# Mutating a nanobody against an RT0821/Lpp0805 family protein

The target is an RT0821/Lpp0805 family surface protein from Cupriavidus.

Target sequence: MTSRNLLTALALCATLSGVTTPVDAYFEHPLSGTVIGSMNKTEKDELLRAVNGVLDDGADRTAVPWSYPATGSRTEIKGKLTPIKSTTDQGQSCRQLNIRLQRAQKSGNWTGWFCKQSDGRWLSRKVPN

Starting nanobody, numbered sequentially along the chain: EVQLVESGGGLVQPGGSLRLSCAASGFTISIYDMAWFRQAPGKEREGVSGIDSFFGSTYYADSVKGRFTISSDNAKNTVYLQMNSLRPEDTAVYYCARADIDDGDGFFGSPFDYWGKGTLVTVSS

Predicted starting complex, target first:
């Protein structure tokens, strides 16, 4: 078996396993994008770092404050990241996370499920309640 | 352990004032949505006032707007409800509560999962 066949099998498994989204791609979603659509790459990278840290180490029902300071003409971003539930689904550790963001007059409020993959990455997907 | 302890209830004449306090422990109030609810005998519990100190918003039921003022002292980890121009219909047990999230269904519709034991307010001549 060649490394090319392993890569193809992994890609095929990802496409056949239903809809999953890496945490970083989750925030590119247009419907969540009023605050996120205003964010540059550095701002998004810092938010994603905080999200992954909370998913890895945060306690359920414990809000984690986050912010990105105003810089030049760019206004401050405030965030509140709250893991809600933790469970096992399809053999994966899964967590429900609430994310609230505010920037100037824009706000966003999202809740979603993320499941930890074998490589340690968190992917967004549906988890039965 | 999350704890909420209300104080400041009592008997007061119509038109009087009271200040309720909610001392919180086990968490920092500045990053959670906090509220006062009340329940009169034989009635359903209702939202009175709320504060989101992190994003800087306050909320009031229409029946108390202009008479009640919610505030917080983050250094004392305490939420206050200043109640002025009290009326007999304000008679109730007042509860302090914390919501872990704001789920977007209006402030008082958030899941308030932590509650104090309440403090009785009686408005009577």
């Amino acid at each position: 078996m060649t490394s090319r066949n392993l890569l193809t099998a992994l890609a095929l498994c990802a496409t056949l396993s239903g809809v999953t989204t890496p945490v970083d791609a989750y925030f590119e979603h247009p419907l969540s994008g009023t605050v996120i659509g205003s964010m540059n790459k550095t701002e998004k990278d810092e938010l994603l770092r905080a999200v992954n840290g909370v998913l890895d180490d945060g306690a359920d029902r414990t809000a984690v404050p986050w912010s990105y300071p105003a810089t030049g003409s760019r206004t401050e971003i405030k965030g509140k990241l709250t893991p809600i539930k933790s469970t096992t689904d399809q053999g994966q550790s899964c967590r429900q996370l609430n994310i609230r963001l505010q920037r100037a007059q824009k706000s966003g409020n999202w809740t979603g499920w993320f499941c930890k993959q074998s490589d340690g990455r968190w992917l967004s997907r549906k988890v039965p309640n | 352990e999350v704890q909420l302890v209300e104080s400041g209830g009592g008997l007061v004449q119509p038109g009087g004032s009271l200040r309720l306090s909610c001392a919180a422990s086990g968490f920092t109030i500045s990053i959670y949505d906090m509220a006062w609810f009340r329940q009169a005998p034989g009635k359903e519990r209702e939202g009175v006032s709320g504060i989101d100190s992190f994003f800087g918003s306050t909320y009031y039921a229409d029946s108390v707007k202009g008479r009640f003022t919610i505030s917080s002292d983050n250094a004392k980890n305490t939420v206050y409800l200043q109640m002025n121009s009290l009326r007999p219909e304000d008679t109730a047990v007042y509860y302090c509560a914390r919501a872990d999230i704001d789920d977007g269904d209006g402030f008082f519709g958030s899941p308030f999962d932590y509650w104090g034991k309440g403090t009785l307010v009686t408005v009577s001549s």

All structures and changes in binding here come from computation, not experiment.

## Round 1

Q: Binder I31 packs against target A63 and P65, I101 rests on target T82, I84 and N98, and G104 grazes target N109. Does I31S+I101Y+G104P make a better binder?

A: No, it is predicted to be worse than the starting design, which remains the parent. S31 keeps a backbone hydrogen bond to target K80 but loses the packing, and Y101 misses target T82. Giving up nonpolar contact at 31 may be the cost, though no mutation is tested alone.

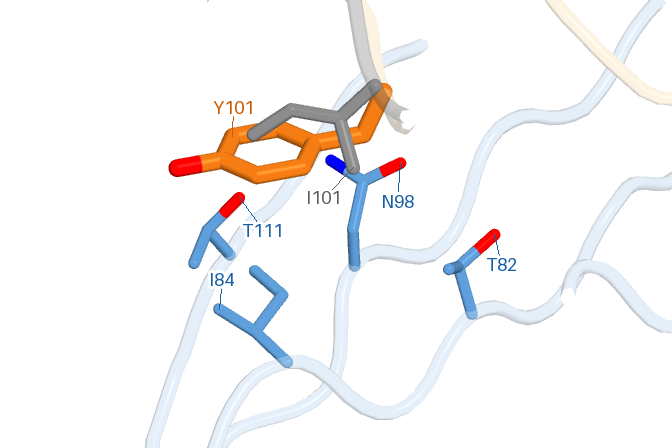
I101Y near target T82, I84, N98 and T111, with the old side chain gray, the new one orange and target residues blue. The close-ups each come from a single predicted structure, whose polar contacts are dashed; the text goes by what most predictions agree on, which may be fewer bonds.

## Round 2

Q: Binder D102 lies against target R100, and its backbone hydrogen-bonds to target N109. With I101 and G104 placed as before, how does I101Y+D102V+G104P change binding?

A: It boosts predicted binding, and this design becomes the parent. V102 retains the aspartate's contacts, Y101 covers target T82, I84 and N98, and P104 settles onto target N109. Valine and proline may stiffen CDR3 against these strands. Since round 1 shares I101Y and G104P, the difference lies in keeping I31, adding V102, or both.

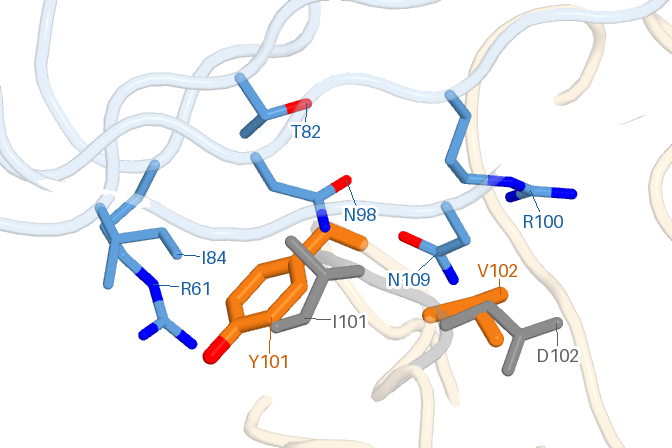
I101Y+D102V with target R61, T82, I84, N98, R100 and N109.

## Round 3

Q: In CDR1, binder I31 now leans on target P65, and Y32 on target A63. Which way does I31P+Y32N move binding?

A: Neither way appreciably, by prediction, so the parent stays. P31 packs against target A63 and P65, while N32 only brushes target K80. Proline's nonpolar ring may compensate for the lost tyrosine contact and for some contacts that lapse in CDR3.

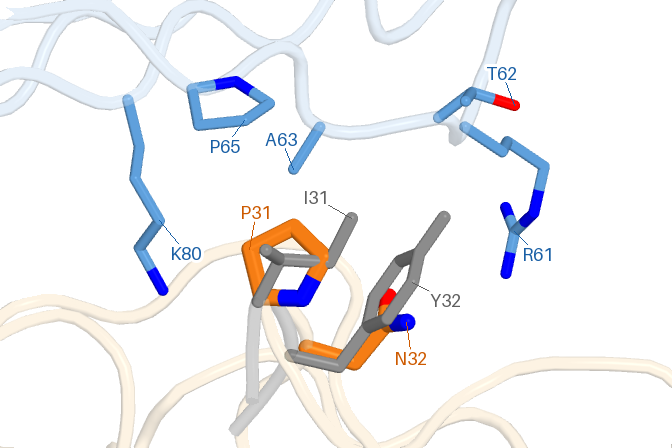
I31P+Y32N with target R61, T62, A63, P65 and K80.

## Round 4

Q: Binder F54 lies across target P65, K78, G79 and K80, with a backbone hydrogen bond to K78. Binder R98 grazes target R61. Is F54M+R98S a gain, a loss or neutral?

A: A large predicted loss. M54 reaches only target K80, S98 has no lasting contact, and binder D100 loses its salt bridge to target R61. Flexible methionine probably replaces the flat ring poorly, though R98S may contribute.

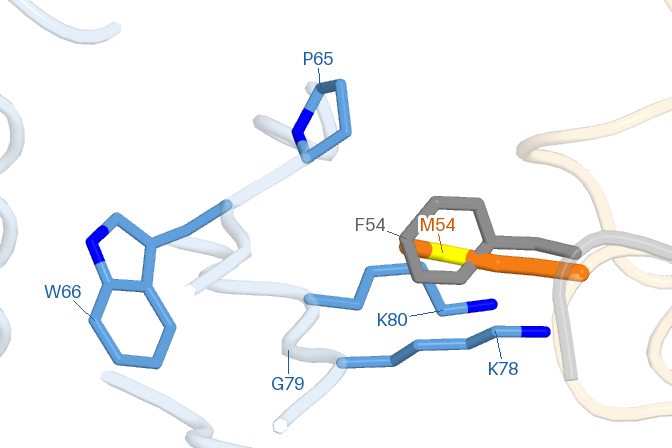
F54M with target P65, W66, K78, G79 and K80.

## Round 5

Q: Binder D52 forms salt bridges with target K80 and R100, and Y59 just reaches that arginine. Can I order D52Q+Y59T without worrying about losing binding?

A: No, binding is predicted to drop. Q52 hardly meets target R100, and T59 makes no stable contact. The likely trouble is that neither replacement offers the arginine a well-placed polar partner, which need not mean that a charge is required.

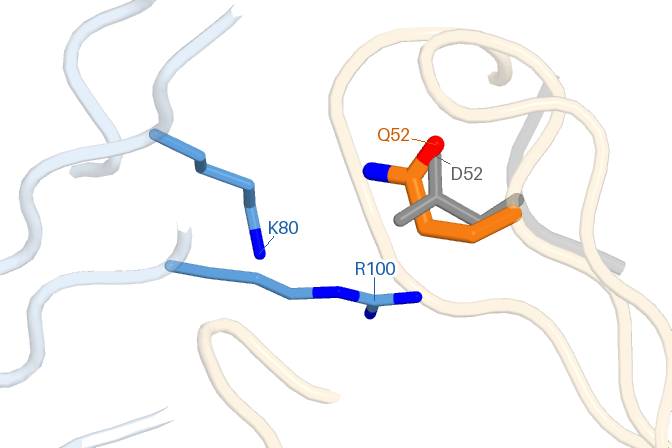
D52Q with target K80 and R100.

## Round 6

Q: Binder F54 covers the patch from target P65 to K80, and D100 forms a salt bridge with target R61. Does F54L+D100K improve the binder?

A: No, it is predicted to be far worse. The complex cannot be modelled reliably, so the new contacts are unknown. Lysine would put a positive charge beside an arginine, and leucine removes the aromatic face. Either could be responsible.

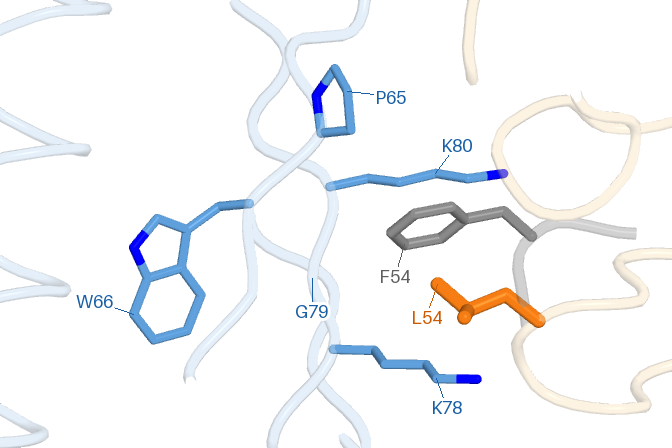
F54L with target P65, W66, K78, G79 and K80.

## Round 7

Q: Binder Y32 rests on target A63, while V102 touches target R100 and bonds through its backbone to target N109. What does Y32S+V102L do to binding?

A: It leaves predicted binding about as it is, and the parent is unchanged. L102 reproduces valine's contacts, and S32 merely skims target K80. As in round 3, the ring at 32 seems dispensable, and leucine appears an adequate nonpolar substitute at 102.

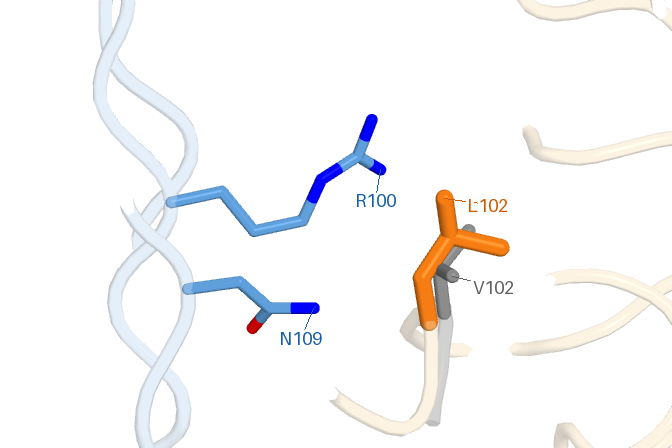
V102L with target R100 and N109.

## Round 8

Q: Binder D52 pairs with target K80 and R100, and D103 sits at the edge of target N109. In which direction does D52S+D103S shift binding?

A: Upward: predicted binding improves, making this the new parent. S52 and binder Y59 both hydrogen-bond to target R100, binder P104 gains packing on target W110, and S103 stays peripheral. The salt bridges at 52 are thus expendable here. A small hydroxyl may suit the arginine while costing less to strip of water, but D103S could share the credit.

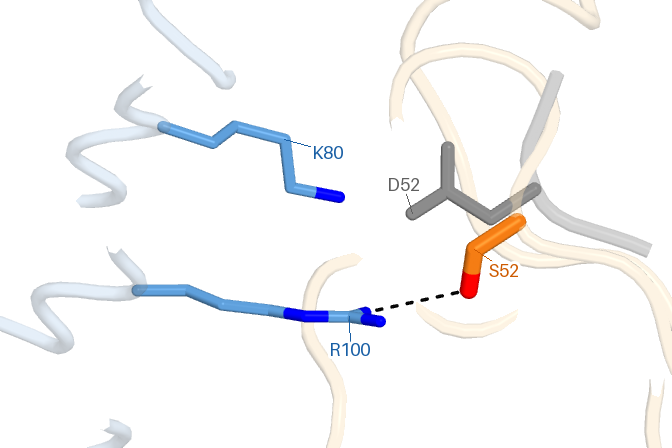
D52S with target K80 and R100.

## Round 9

Q: Binder D100 has a salt bridge to target R61 and a backbone hydrogen bond to target K80. Binder P104 packs against target N109 and W110. Would you label D100Q+P104E gain, loss or neutral?

A: Loss, in the prediction. E104 keeps the packing and adds a hydrogen bond to the backbone of target T111. However, Q100 retains only packing on target R61, and binder D113 loses its own salt bridge there. Leaving that arginine without acidic partners plausibly outweighs the new bond.

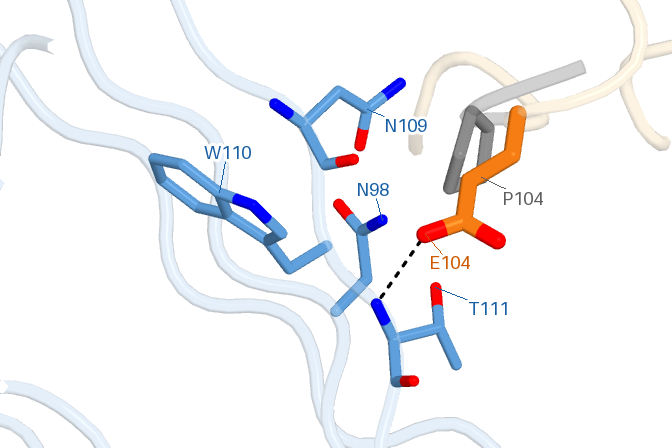
P104E with target N98, N109, W110 and T111.

## Round 10

Q: Binder Y59 hydrogen-bonds to target R100, and V102 lies against the same arginine. Is Y59I+V102A safe to order?

A: No, binding is expected to fall sharply. A102 keeps valine's contacts and adds a backbone bond to target N98, but I59 has no steady contact, and binder S52 also lets go of target R100. This points toward the missing tyrosine hydroxyl, although alanine's smaller size may matter too.

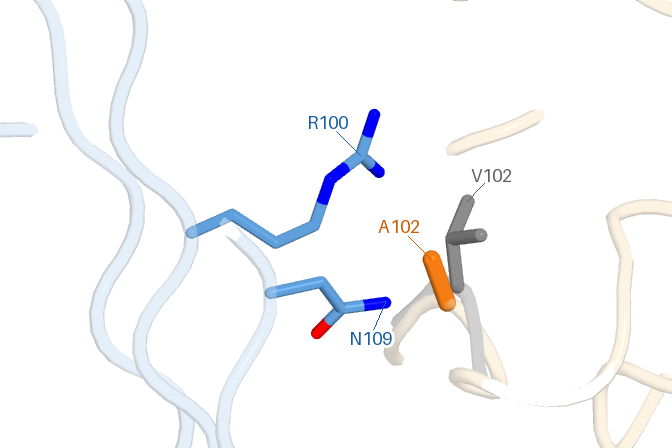
V102A with target R100 and N109.

## Round 11

Q: Binder S57 only grazes target R100, as S103 does target N109. Does S57P+S103T give a better binder?

A: No, a much worse one by prediction, with no dependable binding geometry. Such light contacts do not explain the drop. Proline may distort CDR2, which carries F54 and F55.

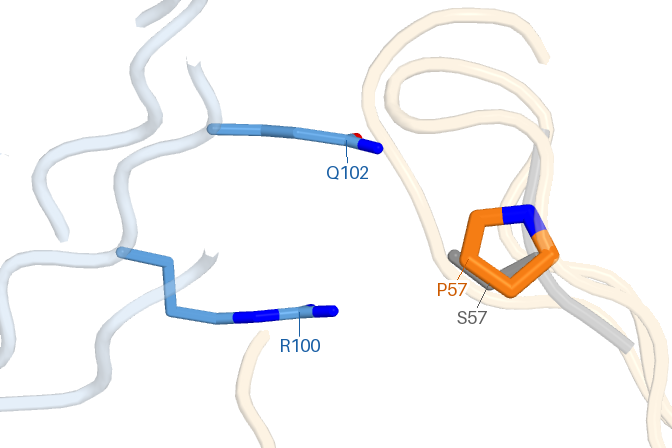
S57P with target R100 and Q102.

## Round 12

Q: Binder F55 spreads over target K78, G79, K80, R100 and Q102, while V102 adjoins target R100 and N109. Briefly, how does F55Q+V102Q affect binding?

A: It severely erodes predicted binding, and no convincing complex emerges. Lysine and arginine have long carbon stems that an aromatic ring can cover. Polar glutamine probably does this badly at 55, and it may also be a poor substitute for valine.

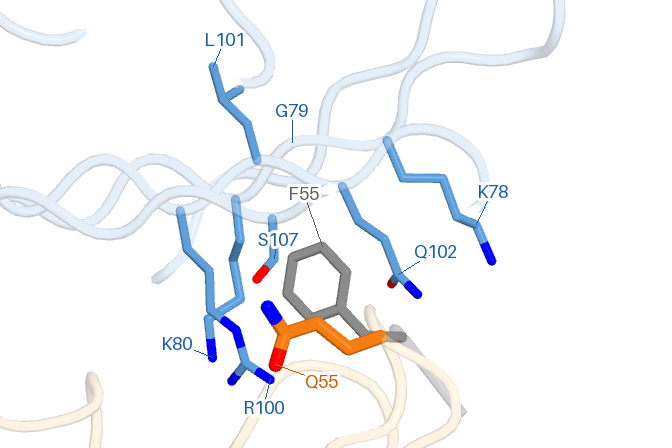
F55Q, laid onto the parent's pose, with target K78, G79, K80, R100, L101, Q102 and S107.

## Round 13

Q: Binder A99 and G109, both in CDR3, make no sustained contact with the target. What is the direction of any change with A99S+G109S?

A: Upward: the computed binding improves, and this variant takes over as parent. Neither serine engages the target. Elsewhere, binder S57 gains a hydrogen bond to target R100, while V102 stops packing on it. An effect on loop shape is possible, but the contacts give no clear explanation.

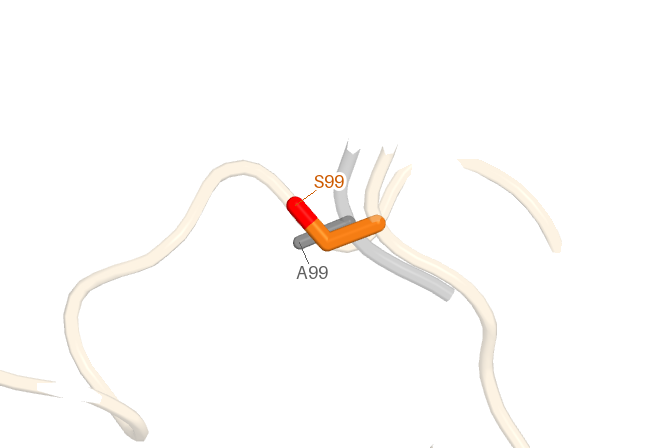
A99S, with no target residue close enough to be drawn.

## Round 14

Q: Binder G56 in CDR2 and D105 in CDR3 also lack steady target contacts. Is G56S+D105E a gain, a loss or neutral?

A: Neutral in the prediction, so it is not carried forward. Both replacements stay clear of the target. Binder S57 loses its bond to target R100 while the F55 backbone gains one to target Q102, perhaps an even exchange.

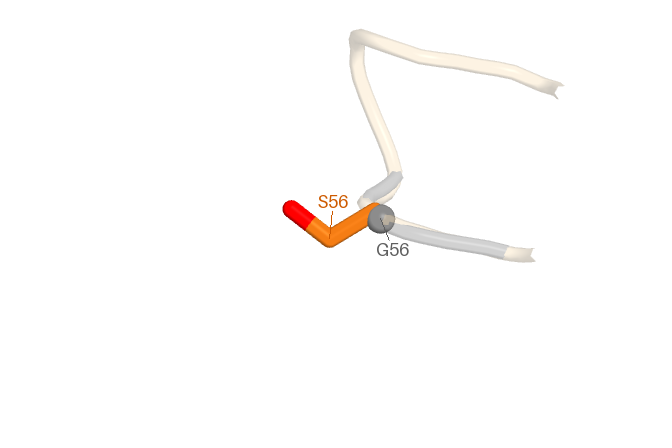
G56S, with no target residue near enough to show.

## Round 15

Q: Binder I31 packs on target P65, and Y32 on target A63. Can I order I31L+Y32R and expect to keep binding?

A: No, a steep drop is predicted. L31 preserves isoleucine's contacts, but R32 leaves target A63 and grazes target R61. Binder S57 and D100 also lose hydrogen bonds. Since asparagine and serine are tolerated at 32 in earlier variants, added positive charge is a likelier cause than the missing ring, though I31L is not cleared.

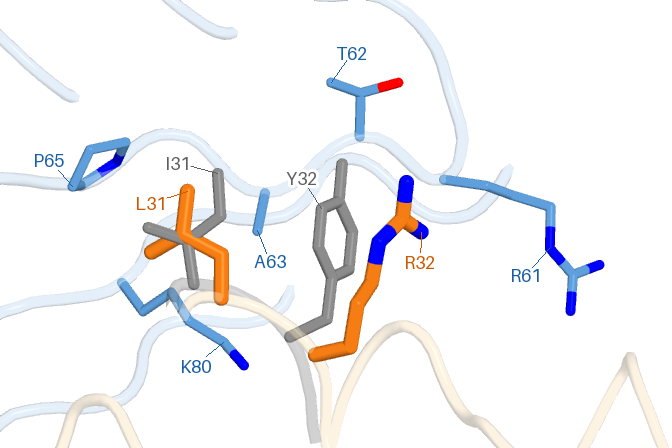
I31L+Y32R with target R61, T62, A63, P65 and K80.

## Round 16

Q: Binder D33 forms salt bridges with target K80 and R100, Y101 covers target T82, I84 and N98, and V102 bonds through its backbone to target N109. Does D33N+Y101Q+V102S make the binder better?

A: No, the prediction is far worse and yields no trustworthy pose. The variant removes a central negative charge and makes a hydrophobic stretch of CDR3 polar. Both could hurt, and their effects cannot be separated.

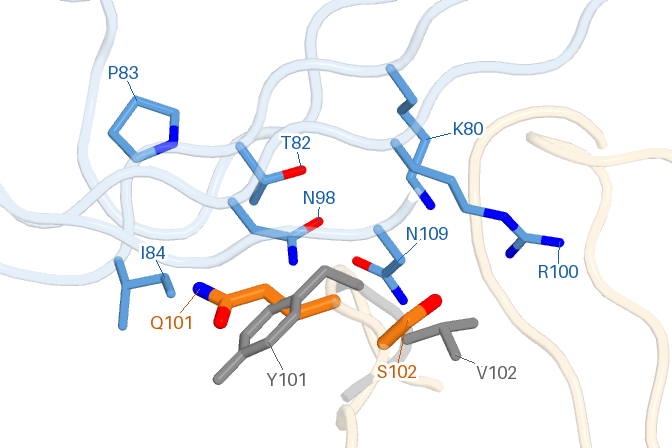
Y101Q+V102S, laid onto the parent's pose, with target K80, T82, P83, I84, N98, R100 and N109.

## Round 17

Q: Binder Y32 touches target A63, S57 hydrogen-bonds to target R100, and Y101 lies on target T82, I84 and N98. How does Y32M+S57D+Y101M change binding?

A: It greatly weakens predicted binding, even though D57 forms a salt bridge with target R100 and a hydrogen bond to target Q102. M32 leaves target A63, and M101 no longer reaches target T82. Poorer packing and the cost of burying a charge may outweigh the new bonds, but the contacts do not settle this.

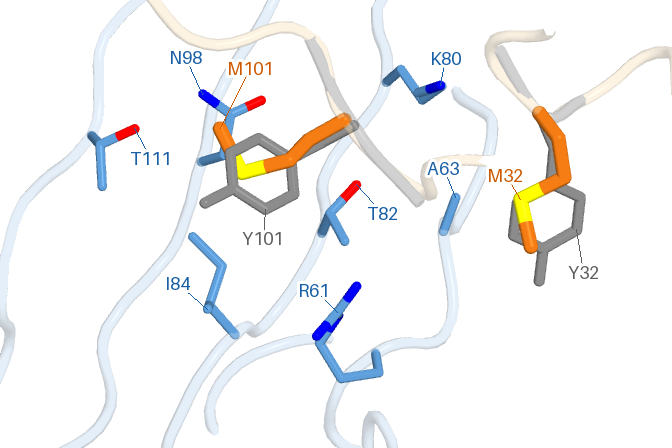
Y101M+Y32M with target R61, A63, K80, T82, I84, N98 and T111.

## The resulting design

The best design comes from round 13 and carries D52S+A99S+I101Y+D102V+D103S+G104P+G109S. It is predicted to bind far better than the starting nanobody, with a confidently modelled interface.

Final sequence: EVQLVESGGGLVQPGGSLRLSCAASGFTISIYDMAWFRQAPGKEREGVSGISSFFGSTYYADSVKGRFTISSDNAKNTVYLQMNSLRPEDTAVYYCARSDYVSPDGFFSSPFDYWGKGTLVTVSS

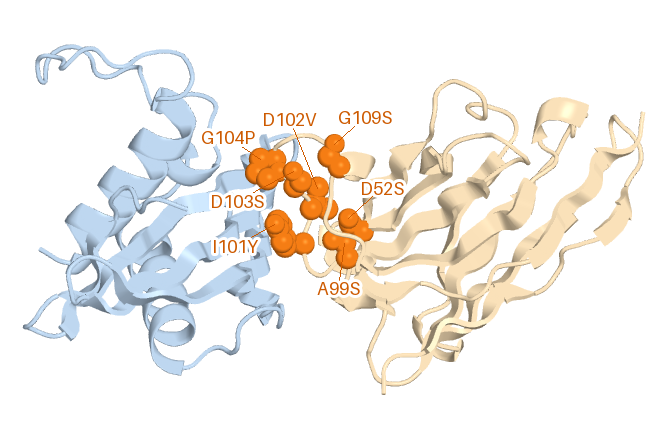
The final complex, with the target pale blue, the binder pale orange and side chains that differ from the start as orange spheres.

## What this target wants

The predictions favor a binder that meets the target's basic residues with both aromatic packing and well-placed polar groups, although every variant changes several positions at once. Binder F54 and F55 cover the strand surface around target P65, K78 and K80. Binder D33 pairs with target K80 and R100, and D100 and D113 pair with target R61. Hydroxyls at binder 52, 57 and 59 surround target R100.

The favored side chains elsewhere are largely nonpolar: isoleucine or proline at binder 31 against target P65, tyrosine at 101 over target T82, I84 and N98, valine or leucine at 102, and proline at 104 against target N109 and W110.

The predictions argue against replacing either phenylalanine or Y59, neutralizing D33 or D100, adding positive charge near target R61, and putting proline at binder 57. More salt bridges are not automatically better: a variant that gives them up at 52 improves, while one that adds one at 57 fares much worse.